# Side-chain substitutions in a minibinder for ribosomal protein uS15

The starting design is a 91-residue minibinder that rests a β-sheet, its loops and one helix against the helices of uS15, a protein of the bacterial small ribosomal subunit. All structures and changes in binding described here come from computation, not experiment.

Target sequence: MSIDTSKIIEEHKRAAGDTGSPEVQVALLTARIEQLTGHFKVHKQDHHSRRGLLQMVNRRRSLLDYLKRKDNERYKALIEKLGLRR

Starting binder sequence: MSKEEAKKILEENKEKIAKRVEEYAKIRGKEIKVSPDDIKVTDDFKINGLKDKETGIRSPVAEARLEKDGEVYMVIVNLFSIEFEALILLQ

The predicted pose of the binder on its target:
């Protein structure tokens, strides 16, 4: 299953041309993290992807913490939309 | 953070984590009944603390294990905030 980056950007963009806001970045990271579900069932010894998974989780957390500090209402909307309730 | 400290944090918060896992799975169309006892802190328990290069914030995560209905999952929990981060099917 491939990730439709353009669709994710369109669904979460804040303005035309937005490819880098916290919302877009978190949404893309979430899609990639969820794409890995089942990956390790087939590729049980893929240590590089496991490390990459943890790096993505860490980055997503950092972006969410940043967004929460900067604009709590945007943070709340994003976690509800993505099903990441805290 | 030591492995022993991380294990204690996970053991003390299994109920919260179990509820979050159930909520997460349900939103994604999977009905999993999770009790605190289904969340295992085993000898292969891992702690990963990666520094975010953009913010400089280190957010350590623990990899706990959930075994339910013949499937095995990795449960990723933020040890700083005691929050569920991800559920990944392993087997």
């Amino acid at each position: 299953m491939s990730i439709d980056t353009s669709k994710i950007i369109e669904e979460h963009k804040r303005a035309a041309g937005d490819t880098g806001s916290p919302e877009v970045q978190v949404a893309l990271l979430t899609a990639r993290i969820e794409q890995l579900t089942g990956h390790f069932k087939v590729h049980k010894q893929d240590h590089h992807s496991r490390r990459g998974l943890l790096q993505m989780v860490n980055r997503r957390r950092s972006l969410l913490d940043y967004l929460k500090r900067k604009d709590n209402e945007r943070y709340k909307a994003l976690i509800e939309k993505l099903g990441l309730r805290r | 953070m030591s492995k022993e400290e991380a294990k204690k944090i996970l053991e003390e918060n299994k109920e919260k984590i179990a509820k979050r896992v159930e909520e997460y799975a349900k939103i994604r169309g999977k009905e999993i009944k999770v009790s605190p006892d289904d969340i295992k802190v085993t000898d292969d328990f891992k702690i990963n603390g990666l520094k975010d290069k953009e913010t400089g914030i280190r957010s350590p995560v623990a990899e706990a294990r959930l075994e339910k209905d013949g499937e095995v999952y990795m449960v990723i929990v933020n040890l700083f905030s005691i929050e569920f981060e991800a559920l990944i099917l392993l087997q």

Binder residues I76 and I88 cover a hydrophobic patch formed by target I33, F40, L53, L54 and V57. Around it, binder E63 forms a salt bridge with target R50, while binder E85 pairs with target R61 and R86. From the binder's first helix, Y24 and R28 reach target E34.

## A86G and L89I

Binder A86 lightly brushes target I33, V57 and R60, and binder L89 shares a backbone hydrogen bond with target G38. What happens when they become glycine and isoleucine?

The pair is predicted to be harmful, and the candidate cannot be placed reliably on the target. Glycine may loosen the strand, though its effect cannot be separated from that of L89I.

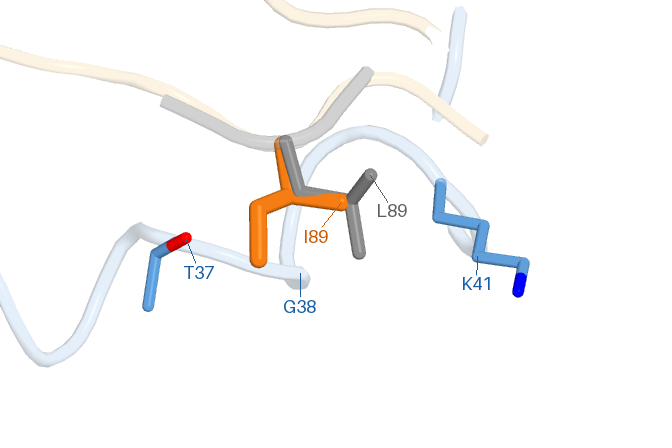
L89I overlaid on the earlier pose, with the old side chain in gray, the new one in orange, and target T37, G38 and K41 in blue. Dashes in these pictures mark polar contacts in a single prediction; some don't hold up in repeat predictions, and the text doesn't count them.

## Y24F and E63A

What if binder Y24 loses the hydroxyl that could explain its hydrogen bond to target E34, and binder E63, which meets target R50 and L54, shrinks to alanine?

The result is computed to be unfavorable, with no dependable pose. Both substitutions remove polar groups that have partners on the target, and either loss could be responsible.

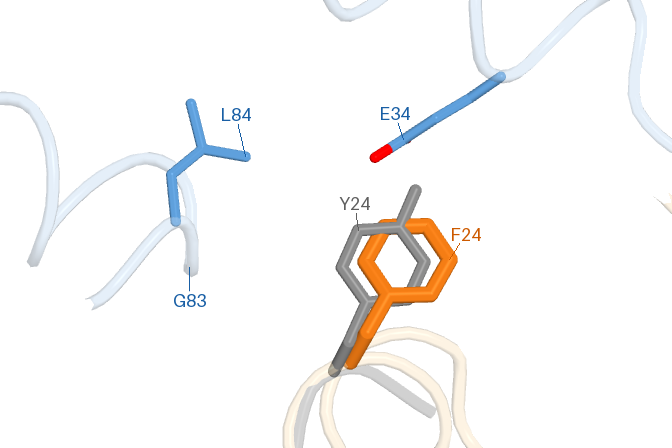
Y24F overlaid on the earlier pose, near target E34, G83 and L84.

## E85Y and L90Y

Binder E85 pairs with target R61 and R86, while binder L90 leans on target F40. How does tyrosine fare at both positions?

This candidate is predicted to be harmful, and its placement is uncertain. Tyrosine cannot replace glutamate's charge between two arginines, and a ring at position 90 may also fit poorly.

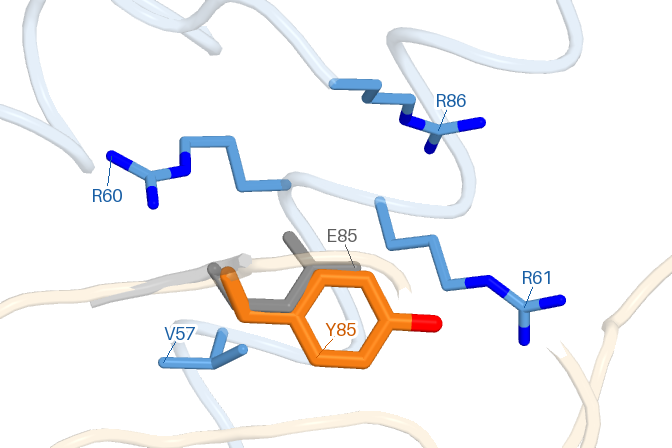
E85Y with target V57, R60, R61 and R86.

## L50E and M74V

Binder L50 lies against target L54, Q55 and N58, and binder M74 against target R50. What do glutamate and valine do in their places?

Together they are computed to be unfavorable. No trustworthy pose emerges, so the cause is unclear, although valine may be too short to fill methionine's space.

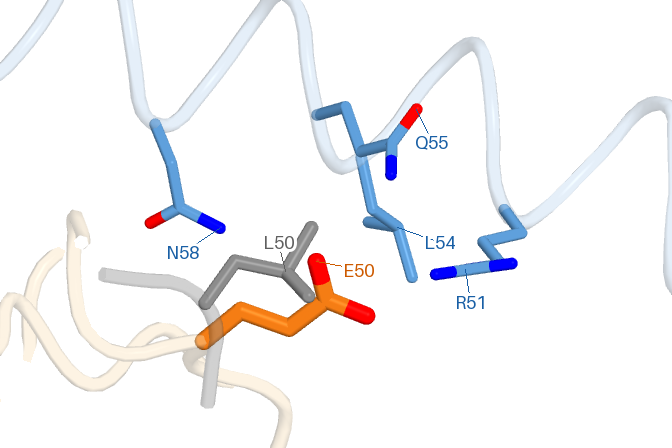
L50E with target R51, L54, Q55 and N58.

## A86E

What if binder A86, just within reach of target I33, V57 and R60, becomes glutamate?

The substitution is predicted to be harmful, and the binder has no well-defined placement. A larger, charged side chain may be hard to accommodate as the starting design sits.

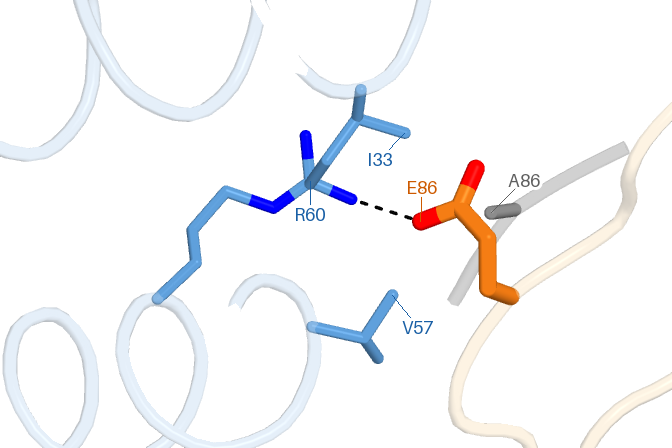
A86E with target I33, V57 and R60.

## E54S

Binder E54 sits in a loop and has no lasting contact with the target. Does serine there make a difference?

It is predicted to be helpful, and E54S is carried forward in the best design so far. The serine only grazes target R69, while binder E63 loses touch with target L54 and binder I88 with target F40. These contacts do not explain the gain.

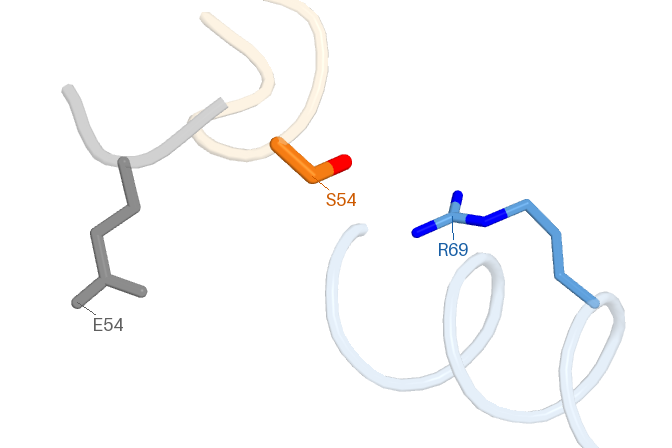
E54S near target R69, with the old binder overlaid on the new pose.

## G49D and A86E

Binder loop residue G49 has no steady partner, and binder A86 skims target I33, V57 and R60. What follows when both become acidic?

The combination is computed to be strongly unfavorable. Binder D49 finds no partner, although E86 rests on target I33 and V57 and pairs with target R60. Despite some other new contacts, binder R20 lets go of target R85 and R86, and binder Y24 of target E34. These losses along the helix may outweigh the new salt bridge.

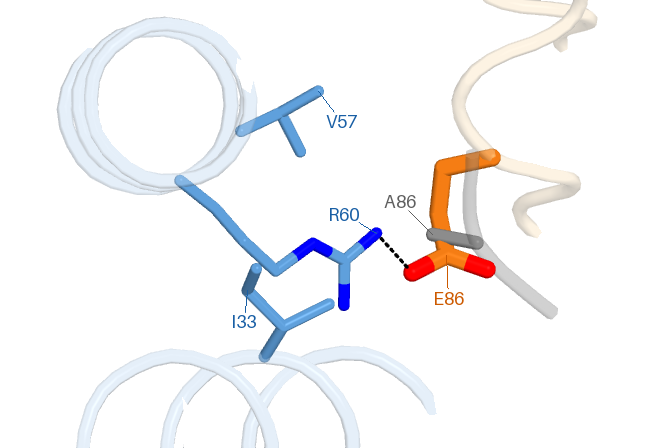
A86E beside target I33, V57 and R60.

## G49D and L50E

What if the acids go at binder G49, which lacks a partner, and binder L50, which touches target L54 and N58?

This pair is computed to be favorable, and both join E54S in the best design so far. The binder shifts: its E50 hydrogen-bonds to target Q55 and, through the backbone, to target N58, which binder D49 just reaches. Binder D44 now pairs with target R50 and binder K46 bonds to target H47, while binder R20 releases target R85 and R86.

Each substitution also appears in a poorer candidate, so the benefit probably depends on the surrounding sequence and the new seating.

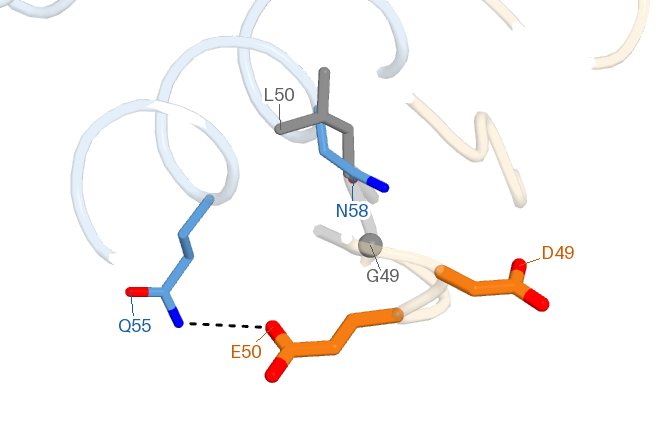
L50E and G49D near target Q55 and N58, with the old binder overlaid on the new pose.

## S54E

In the shifted pose, binder S54 makes faint contact with target R59 and L63. What does restoring glutamate do?

The reversal is predicted to be harmless but brings no gain, so serine stays. Binder E54 forms a salt bridge with target R59, which may only repay the cost of drawing both charges away from water. The preference for serine seems to depend on the pose.

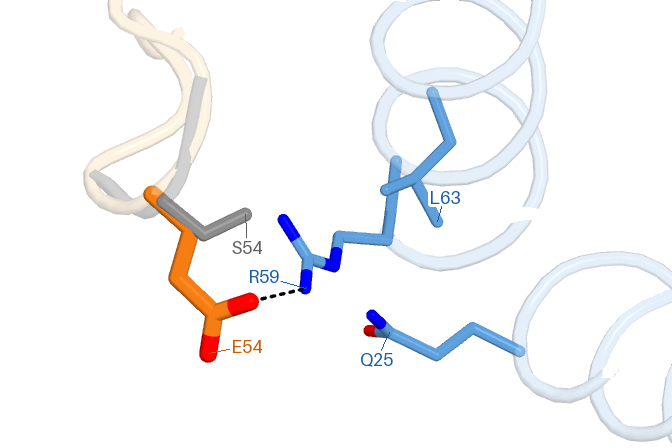
S54E with target Q25, R59 and L63.

## I27E and E63L

Binder I27 grazes target R85, and binder E63 pairs with target R50. What if the first gains a charge and the second loses one?

The exchange is computed to be unfavorable. Binder E27 finds no stable partner, and L63 settles against target L54 in place of the salt bridge. Binder D44 also loses its backbone hydrogen bond to target R50, so a looser hold on that arginine is a plausible cause.

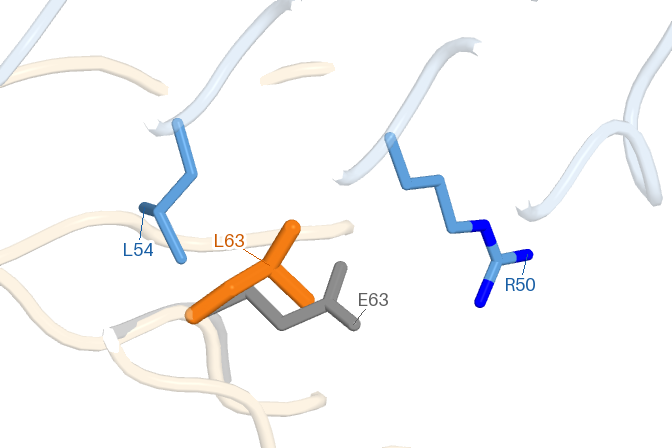
E63L with target R50 and L54.

## I27F and A86D

How do phenylalanine and aspartate fare in place of binder I27, at the edge of target R85, and binder A86, close to target V57 and R60?

They are predicted to be harmful together. Binder D86 pairs with target R60, but F27 makes no lasting contact. Binder S59 loses its hydrogen bond to target S62, and binder E83 no longer lies against target R86, which may cost more than the salt bridge returns.

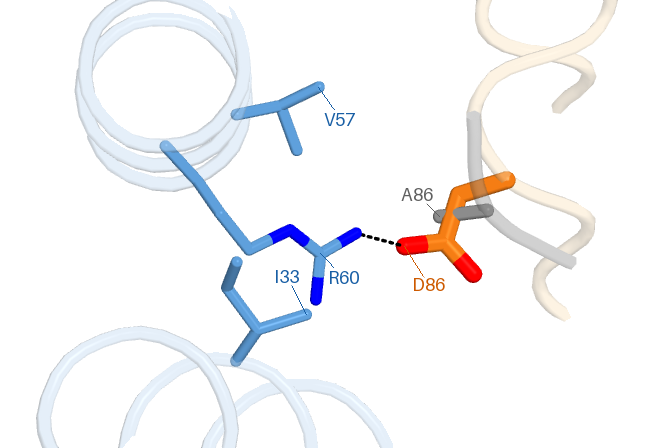
A86D with target I33, V57 and R60.

## A86E in the shifted pose

Binder A86 still only brushes target V57 and R60. What does glutamate alone do in this setting?

Here it is computed to be neutral, and it is not kept. Binder E86 reaches target I33 and pairs with target R60, while packing is lost between binder E83 and target R86, and between binder L89 and target K41. Gains and losses appear to cancel.

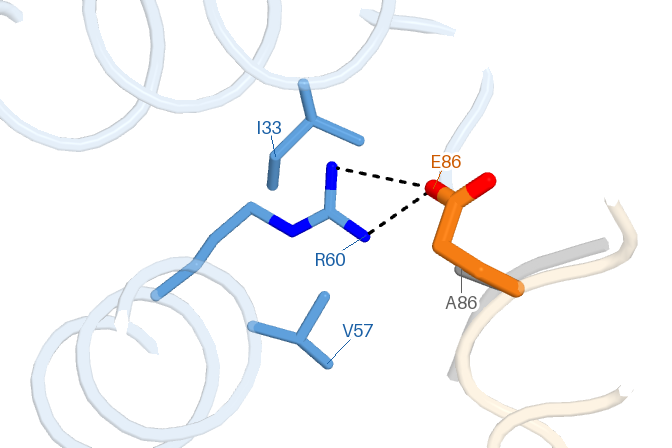
A86E next to target I33, V57 and R60.

## F84I and A86E

What if glutamate replaces binder A86, near target V57 and R60, while isoleucine replaces binder F84, which skims target R86?

This candidate is predicted to be helpful and becomes the best design so far. Binder E86 again meets target I33 and R60, and I84 remains at the fringe of target R86. Binder L89 again loses its packing with target K41, but binder R28 gains a hydrogen bond to the backbone of target R85.

Since A86E alone is neutral, F84I appears to make the difference, by itself or with the glutamate. The smaller side chain may help the target's tail settle.

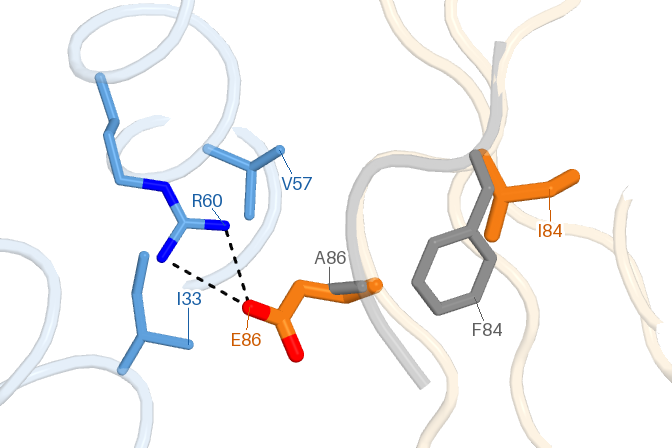
A86E and F84I, shown with target I33, V57 and R60.

## D44N and N48Y

Binder D44 touches target H47 and pairs with target R50, while binder N48 nestles among target L54, Q55 and N58, hydrogen-bonding to the last. What do asparagine and tyrosine do here?

The pair is predicted to be very harmful, leaving no reliable pose. Asparagine removes the charge facing the arginine, and tyrosine may crowd the target helix.

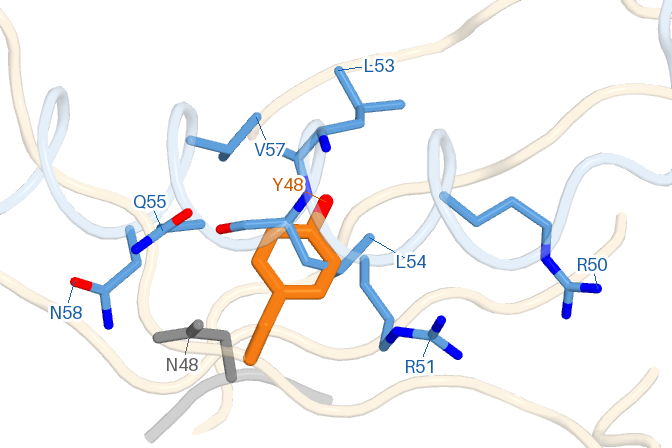
N48Y overlaid on the earlier pose, with target residues including L54, Q55 and N58.

## D44A and D52W

What if alanine replaces binder D44, the partner of target H47 and R50, and tryptophan replaces binder D52, which pairs with target R59 and touches target S62?

The outcome is computed to be highly unfavorable. Neither new residue holds a contact, and binder K46 parts from target H47 and R50. Binder D43 takes over a salt bridge with target R50, and binder F45 meets target R51 and L54, but this apparently cannot make up for the losses.

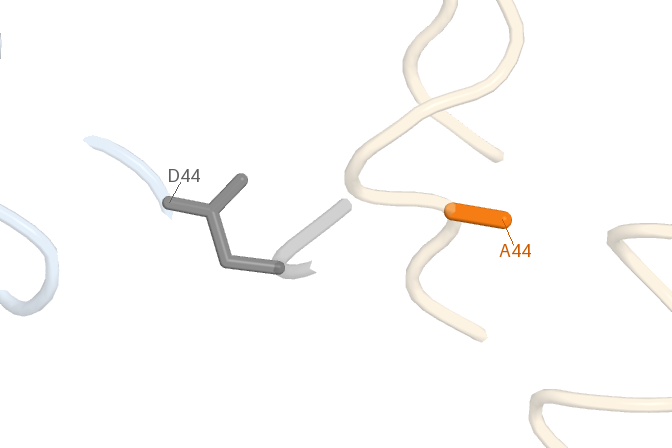
D44A with the old binder overlaid on the new pose and no target residue near enough to draw.

## I57F and S59H

Binder I57 fits among target S62, D65, Y66 and R69, and binder S59 touches target R61 and hydrogen-bonds to target N58 and S62. How does this loop respond to phenylalanine and histidine?

These substitutions are predicted to be severely harmful, and the binder's position becomes uncertain. One or both rings may be too bulky for a loop lying so close to the target helix.

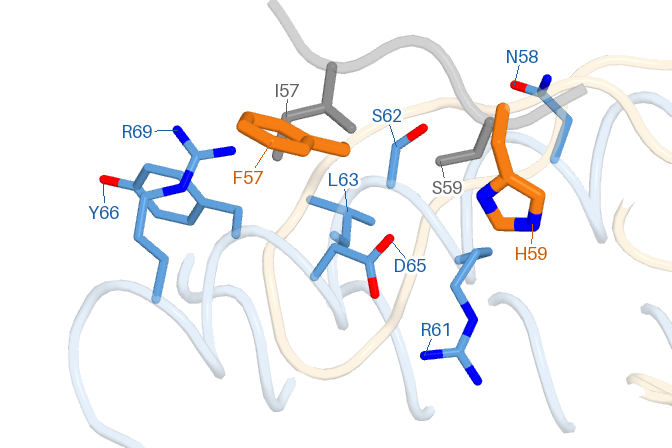
I57F and S59H overlaid on the earlier pose, with target residues including N58, R61, S62 and Y66.

## D44N and E86K

Binder D44 and E86 form salt bridges with target R50 and R60, respectively. What happens when the first is neutralized and the second made positive?

The candidate is computed to be very unfavorable and has no dependable placement. Neither salt bridge can survive, and lysine would probably repel target R60, though the two effects cannot be separated.

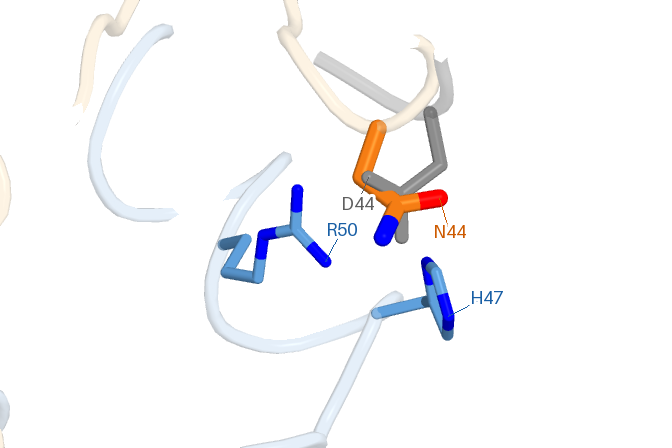
D44N overlaid on the earlier pose, near target H47 and R50.

## The design with G49D, L50E, E54S, F84I and A86E

The best design overall carries these five substitutions. It is predicted to bind far better than the starting design, and its interface is modelled with confidence.

Final binder sequence: MSKEEAKKILEENKEKIAKRVEEYAKIRGKEIKVSPDDIKVTDDFKINDEKDKSTGIRSPVAEARLEKDGEVYMVIVNLFSIEIEELILLQ

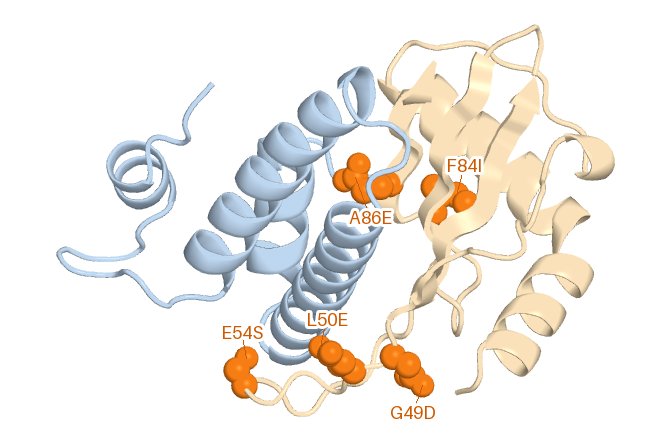
The whole final complex, with the target in pale blue, the binder in pale orange and the side chains that differ from the start as orange spheres.

## What does uS15 want from a binder?

The predictions favor a hydrophobic center bordered by acids. Binder V61, M74, I76, I88 and L90 cover target F40, L53, L54 and V57. Around them, binder D44 and E63 pair with target R50, binder D52 with target R59, binder E86 with target R60, and binder E85 with target R61 and R86. Every candidate that removes one of these acids fares worse, although each also carries a second substitution.

Along the target helix from Q55 to R69, the predictions favor compact hydrogen-bonding residues at binder positions 48 and 59, isoleucine at 57, and acids at 49 and 50 together. They disfavor candidates that put rings at binder positions 48, 52, 57 or 59, or glycine or lysine at 86.

An added salt bridge is not enough to improve predicted binding. Glutamate at binder position 86 is harmful, neutral or part of a gain depending on the rest of the design, so a new charge is best judged by what happens across the whole interface.